The starting design is an 82-residue helical minibinder that lays its first helix across the strands and adjoining loops of its target, a DUF5655 domain-containing protein from Desulfobulbales. No design here has been made or assayed, and all structures and outcomes are computed.

Target sequence: MEQQQVESFVRDWPASSTAGKEGFIALWQQVQGLSDATLEFHARPGVSYSLRGICRDRASRPLFVMVDVIDDDPRWLSVCFYGEDVTDPEQRGDLVPGGLLGEDGLCFDIDEADPSVLDYVRRRIDEAYAAASIA

Starting binder: MKEEFESREERVHYLYQRVRQLGKYAKKINDSKDNKKENSEYREKFISLFKKFIEEIEELDDEELVKEIILYLIKKISIYFR

Along helix 1, binder Glu10, Arg18 and Arg20 meet opposite charges on the target, His13 and Gln17 hydrogen-bond to target Asp68, and Tyr14 covers target Val47, Ser48 and Ile70. Helices 2 and 3 and the N-terminal loop add flanking contacts. Each round changes binder residues in the best design so far, called the baseline.

Round 1 changes Tyr14 to Phe, Leu65 to Lys and Lys76 to Met, and is predicted to enhance affinity over the start. Phe14 covers the same largely nonpolar patch, so the hydroxyl appears dispensable. Lys65 just reaches target Gly98, and Met76 gives up a salt bridge to target Asp94. These contacts do not explain the gain, but all three changes enter the baseline.

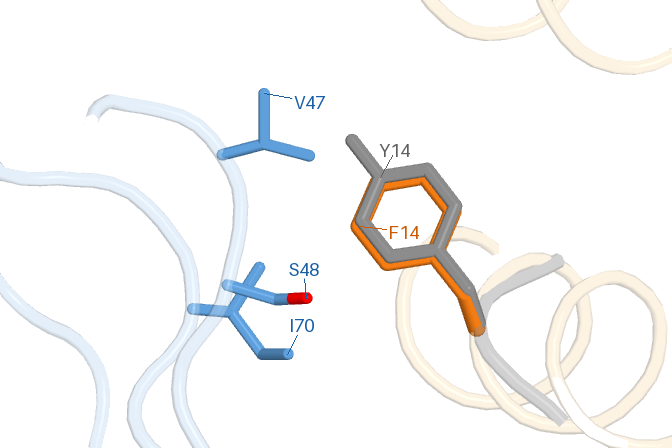
Tyr14 to Phe, with the old side chain in gray, the new in orange, and target Val47, Ser48 and Ile70 in blue. Here and below, any dashes link polar atoms that lie close in one sampled model; the discussion ignores those that don't recur across predictions.

In round 2, Glu3 to Leu, Glu9 to Leu and Phe14 to Tyr give a variant predicted to bind much like the baseline, which is retained. Leu3 trades a backbone hydrogen bond to target Arg44 for contact with target Val47. Positions 9 and 14 keep their partners, suggesting that either aromatic ring suits position 14.

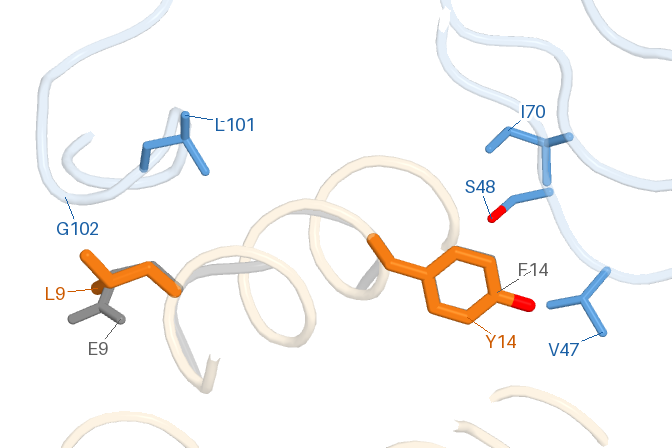
Phe14 to Tyr and Glu9 to Leu, with target Val47, Ser48, Ile70 and Leu101.

Round 3 sets Glu3 to Asp, Glu10 to Gln and Gln21 to Met against the baseline, and computed binding is judged about equivalent. Asp3 loses steady contact, and Met21 exchanges a hydrogen bond to target Asp71 for packing against Ile70. Gln10 holds target Arg52 by a hydrogen bond, while binder Glu6 takes over the salt bridge, perhaps compensating. Nothing is kept.

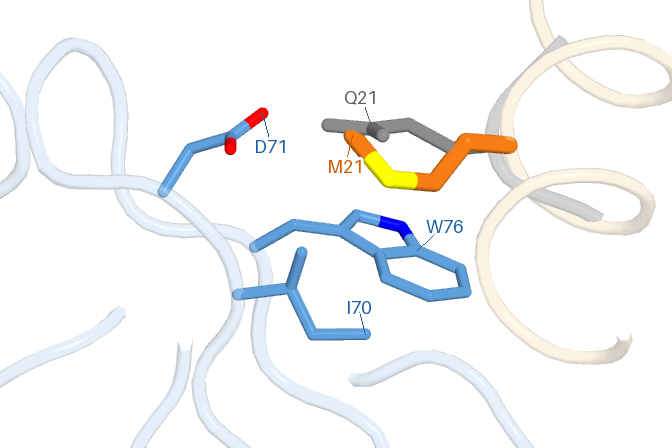
Gln21 to Met, with target Ile70, Asp71 and Trp76.

With Glu9 to Tyr and Gln17 to Tyr in round 4, the modelled association seems to deteriorate sharply, and both are discarded. Tyr9 stays against target Leu101, but Tyr17 forfeits the hydrogen bonds to target Asp68 and Ser78. Binder His13, Tyr16 and Arg20 also lose contacts, suggesting that the rigid ring crowds the centre of the interface.

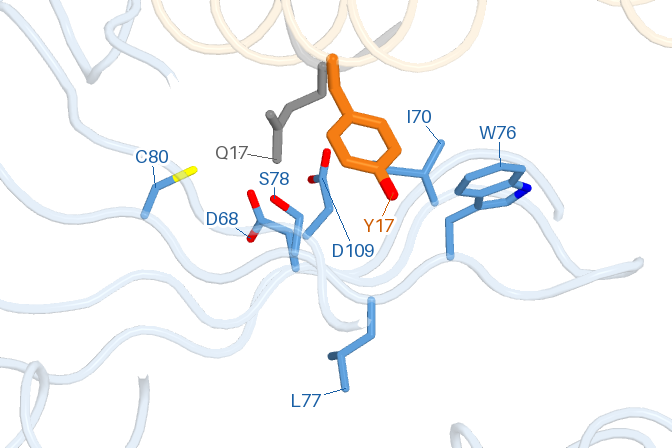
Gln17 to Tyr, with target Asp68, Ile70, Trp76 and Ser78.

Round 5 combines Phe14 to Met, Arg20 to Glu and Lys45 to Glu, and is predicted to reduce affinity greatly, so the baseline stands. The variant cannot be placed reliably on the target, leaving its contacts unknown. Repulsion is plausible, since Arg20 had paired with target Asp94 and Lys45 had bonded to the backbone of target Asp73.

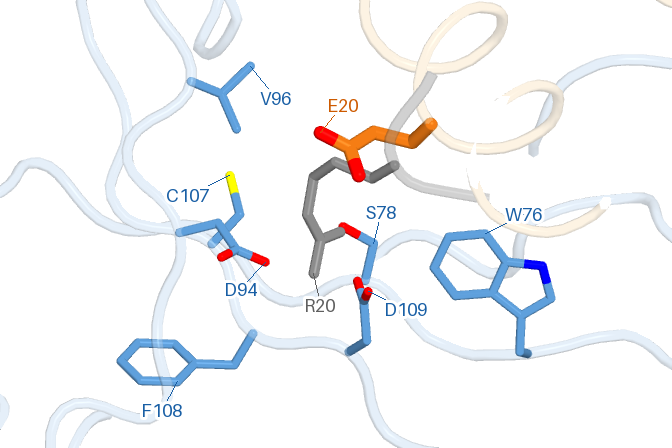
Arg20 to Glu, with target Trp76, Ser78, Asp94 and Asp109.

The round 6 variant carries Glu3 to Leu and Val12 to Phe and, according to the prediction, binds about as well as the baseline. Leu3 again rests on target Val47, while Phe12 loses the valine's marginal contact with target Gly98 and Gly99. Position 12 seems peripheral, and neither change is adopted.

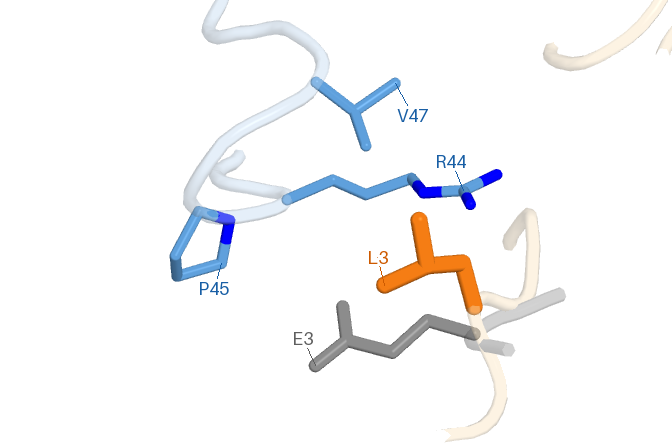
Glu3 to Leu, with target Arg44, Pro45 and Val47.

Round 7 tests Phe5 to Ser, Glu10 to Met and His13 to Asn, and predicted binding is judged worse. Ser5 leaves target Arg44, and Met10 cannot form the salt bridge to target Arg52. The shorter Asn13 only grazes target Met66 and loses the hydrogen bonds to Asp68 and Gly99. Any of these losses could contribute, and the set is dropped.

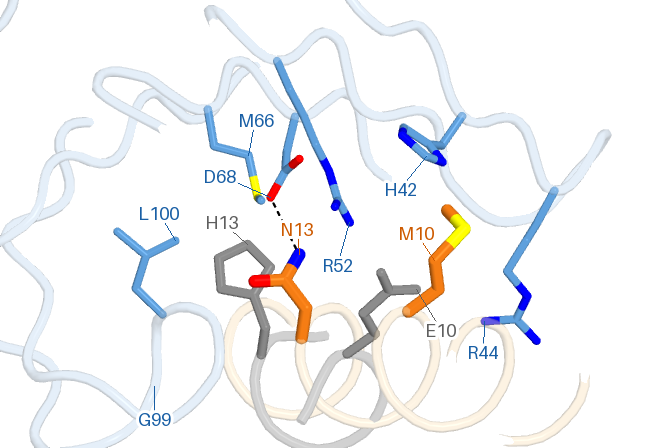
His13 to Asn and Glu10 to Met, with target Arg44, Arg52, Met66 and Asp68.

With Glu9 to Arg, His13 to Gln and Phe14 to Val in round 8, the computed association seems far weaker, and the baseline remains. Arg9 bonds to the backbone of target Leu101, and Gln13 preserves the histidine's hydrogen bonds, though not its contact with target Cys80. Val14 reaches only target Val47. Polar contacts apparently cannot make up for the packing of the two rings.

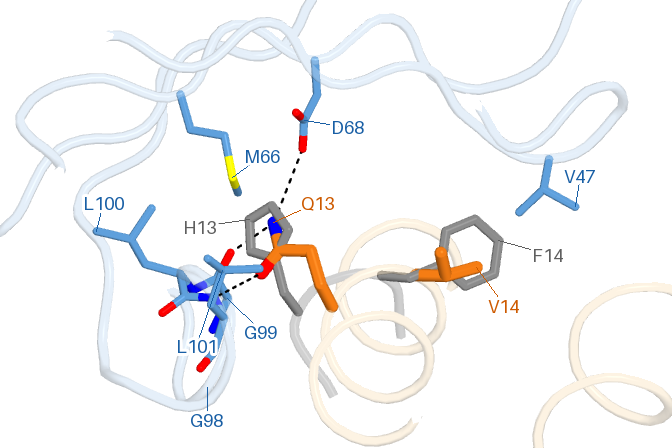
His13 to Gln and Phe14 to Val, with target Val47, Met66, Asp68 and Gly99.

Round 9 changes Gln17 to Met, Lys24 to Ser and Ile79 to Pro, and is predicted to enhance affinity. Met17 gives up the hydrogen bonds to target Asp68 and Ser78, but keeps Ile70 and reaches Cys80 and Cys107. A flexible nonpolar chain may fit here where tyrosine did not. Ser24 lies against target Trp76 in place of a salt bridge to Asp109, and Pro79 has no lasting target contact. The three share the credit and are carried forward.

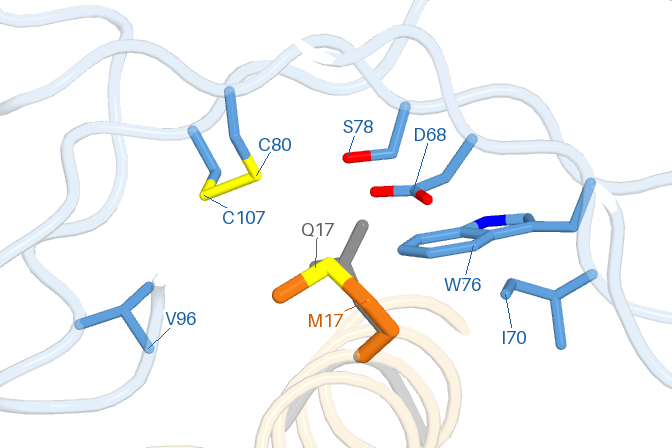
Gln17 to Met, with target Asp68, Ile70, Cys80 and Cys107.

In round 10, Phe5 to Leu, Glu10 to Ala and Arg20 to Lys give a variant predicted to bind worse than the baseline. Lys20 keeps the salt bridges to target Asp94 and Asp109 but not the hydrogen bond to Ser78. Leu5 leaves target Arg44, and Ala10 loses the pairing with target Arg52, echoing round 7, so lysine need not be the cause. None is retained.

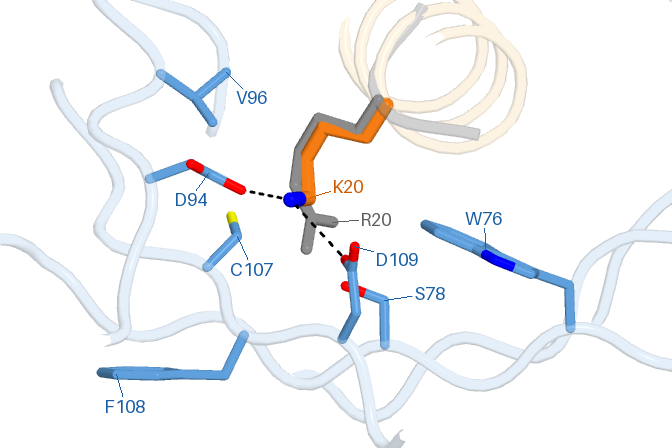
Arg20 to Lys, with target Trp76, Ser78, Asp94 and Asp109.

Round 11 compares Arg18 to Phe and Lys45 to Trp with the baseline, and modelled binding is judged far worse. Both rings find nonpolar partners, Phe18 at target Val47 and Ile70 and Trp45 at target Pro74. However, target Asp71 loses its bonds to binder positions 18 and 21, and binder Phe14 slips off Val47. The new packing probably cannot repay those losses, and both changes are rejected.

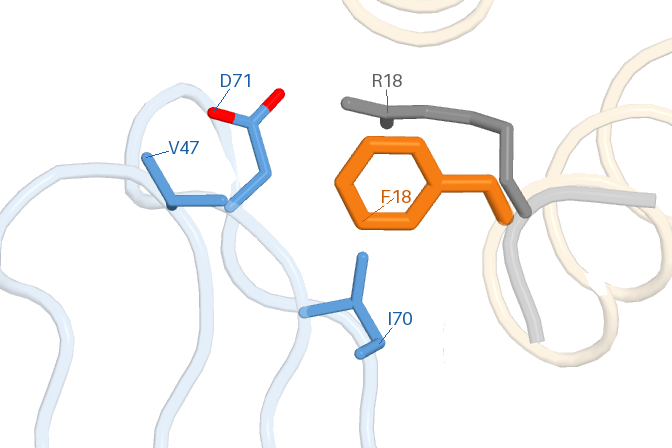
Arg18 to Phe, with target Val47, Ile70 and Asp71.

With Glu9 to Pro, Glu10 to Arg and Lys45 to Arg in round 12, the predicted association seems to deteriorate. Arg10 and Arg45 form salt bridges with target Asp68 and Asp71 respectively, but Arg10 also brings positive charge beside target Arg52. Pro9 still touches target Leu101, although proline may strain the helix. The baseline is unchanged.

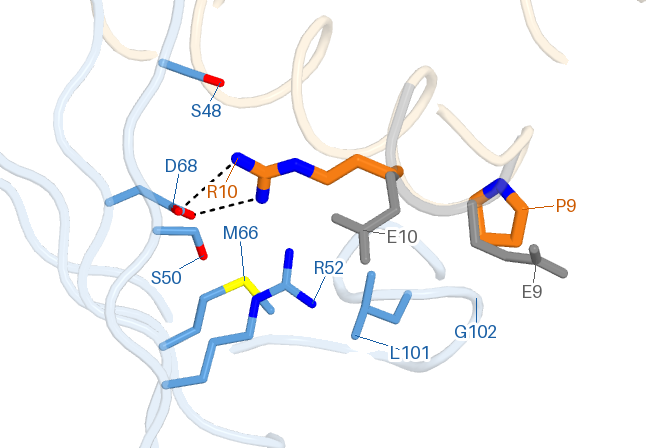
Glu10 to Arg and Glu9 to Pro, with target Arg52, Asp68 and Leu101.

Round 13 changes Lys2 to Arg and Phe5 to His, and is predicted roughly to preserve affinity. His5 loses contact with target Arg44, which binder Arg2 now brushes and binder Glu6 engages in a salt bridge. Neither change is kept, but the result suggests that losing Phe5 was not the main cost in rounds 7 and 10.

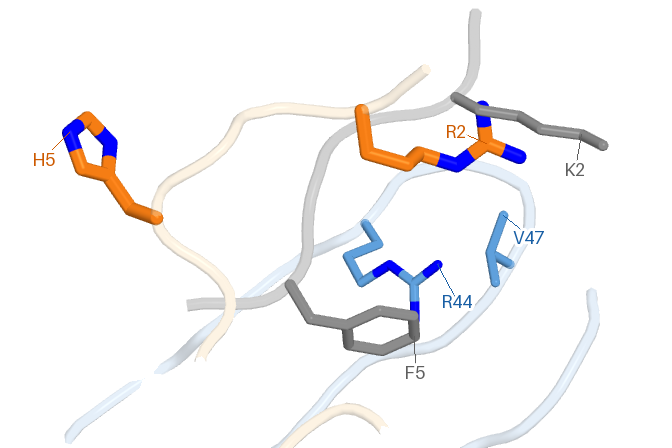
Phe5 to His and Lys2 to Arg, with target Arg44 and Val47 and the old binder laid onto the new pose.

The round 14 variant, with Met1 to Ser and Glu3 to Ile, is predicted to bind better than the baseline and replaces it. Ser1 makes no stable contact, while Ile3 exchanges the backbone hydrogen bond to target Arg44 for packing against target Val47. Leucine made that contact in rounds 2 and 6 without a net gain, so it does not by itself explain the improvement.

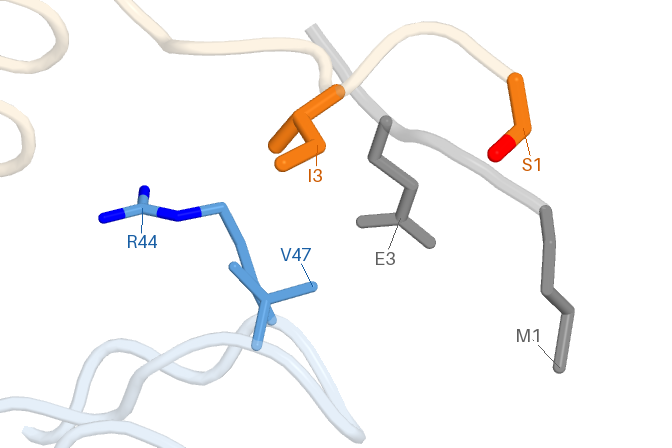
Glu3 to Ile and Met1 to Ser, with target Arg44 and Val47 and the old binder laid onto the new pose.

Round 15 tests Tyr25 to His and Lys45 to Glu, and computed binding is judged comparable, leaving the baseline in place. A glancing contact with target Pro74 and the hydrogen bond to the backbone of target Asp73 both disappear. This tolerance of Glu45 points toward position 20 or 14 as the source of the loss in round 5.

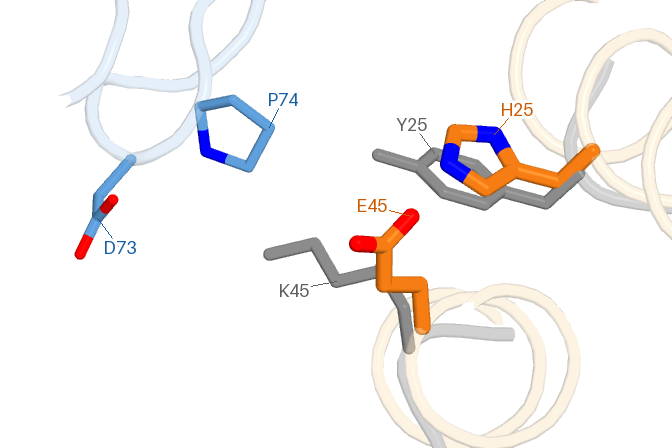
Lys45 to Glu and Tyr25 to His, with target Asp73 and Pro74.

With Phe14 to Thr, Arg18 to Asp and Tyr25 to Ala in round 16, the modelled association seems to weaken severely, and the changes are discarded. Thr14 hydrogen-bonds to target Arg44 but vacates the Val47 and Ile70 patch, while Asp18 and Ala25 hold no target contact. As in round 11, target Asp71 loses binder positions 18 and 21, which probably compounds the lost packing.

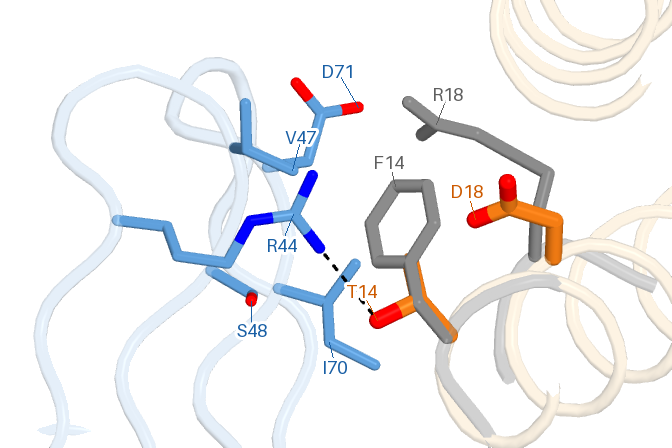
Phe14 to Thr and Arg18 to Asp, with target Arg44, Val47, Ile70 and Asp71.

The best design is therefore that of round 14, which carries Ser1, Ile3, Phe14, Met17, Ser24, Lys65, Met76 and Pro79. It is predicted to bind far better than the start, with a confidently modelled interface.

Final binder: SKIEFESREERVHFLYMRVRQLGSYAKKINDSKDNKKENSEYREKFISLFKKFIEEIEELDDEEKVKEIILYLIKMISPYFR

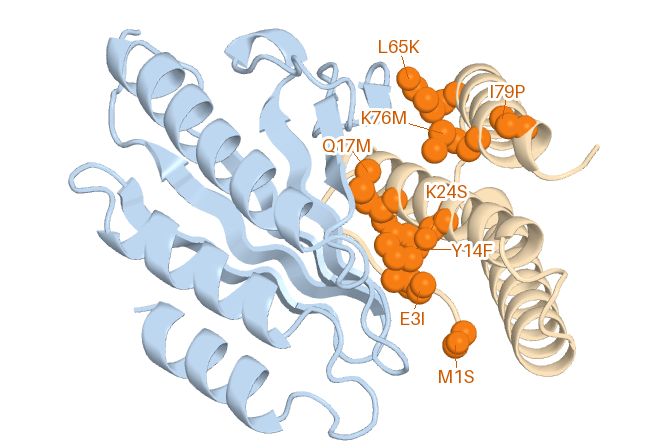
The final complex, with the target pale blue, the binder pale orange and side chains that differ from the start as orange spheres.

Although changes made in groups leave each position's role an inference, the predictions favor a first helix with a nonpolar centre flanked by complementary charges. At the centre, they favor an aromatic ring at binder position 14 over target Val47 and Ile70, a flexible methionine at 17 against target Ile70 and Cys80, and histidine at 13 against target Met66 and Asp68. Around these, they favor an acid at or near position 10 for target Arg52, arginine at 18 for target Asp71, and arginine at 20 for target Asp94, Asp109 and Ser78. The binder's N-terminal loop and positions 12 and 25 appear more permissive. The predictions weigh against small side chains at 14, a bulky ring at 17, amides in place of His13, and charge reversal at 10, 18 or 20.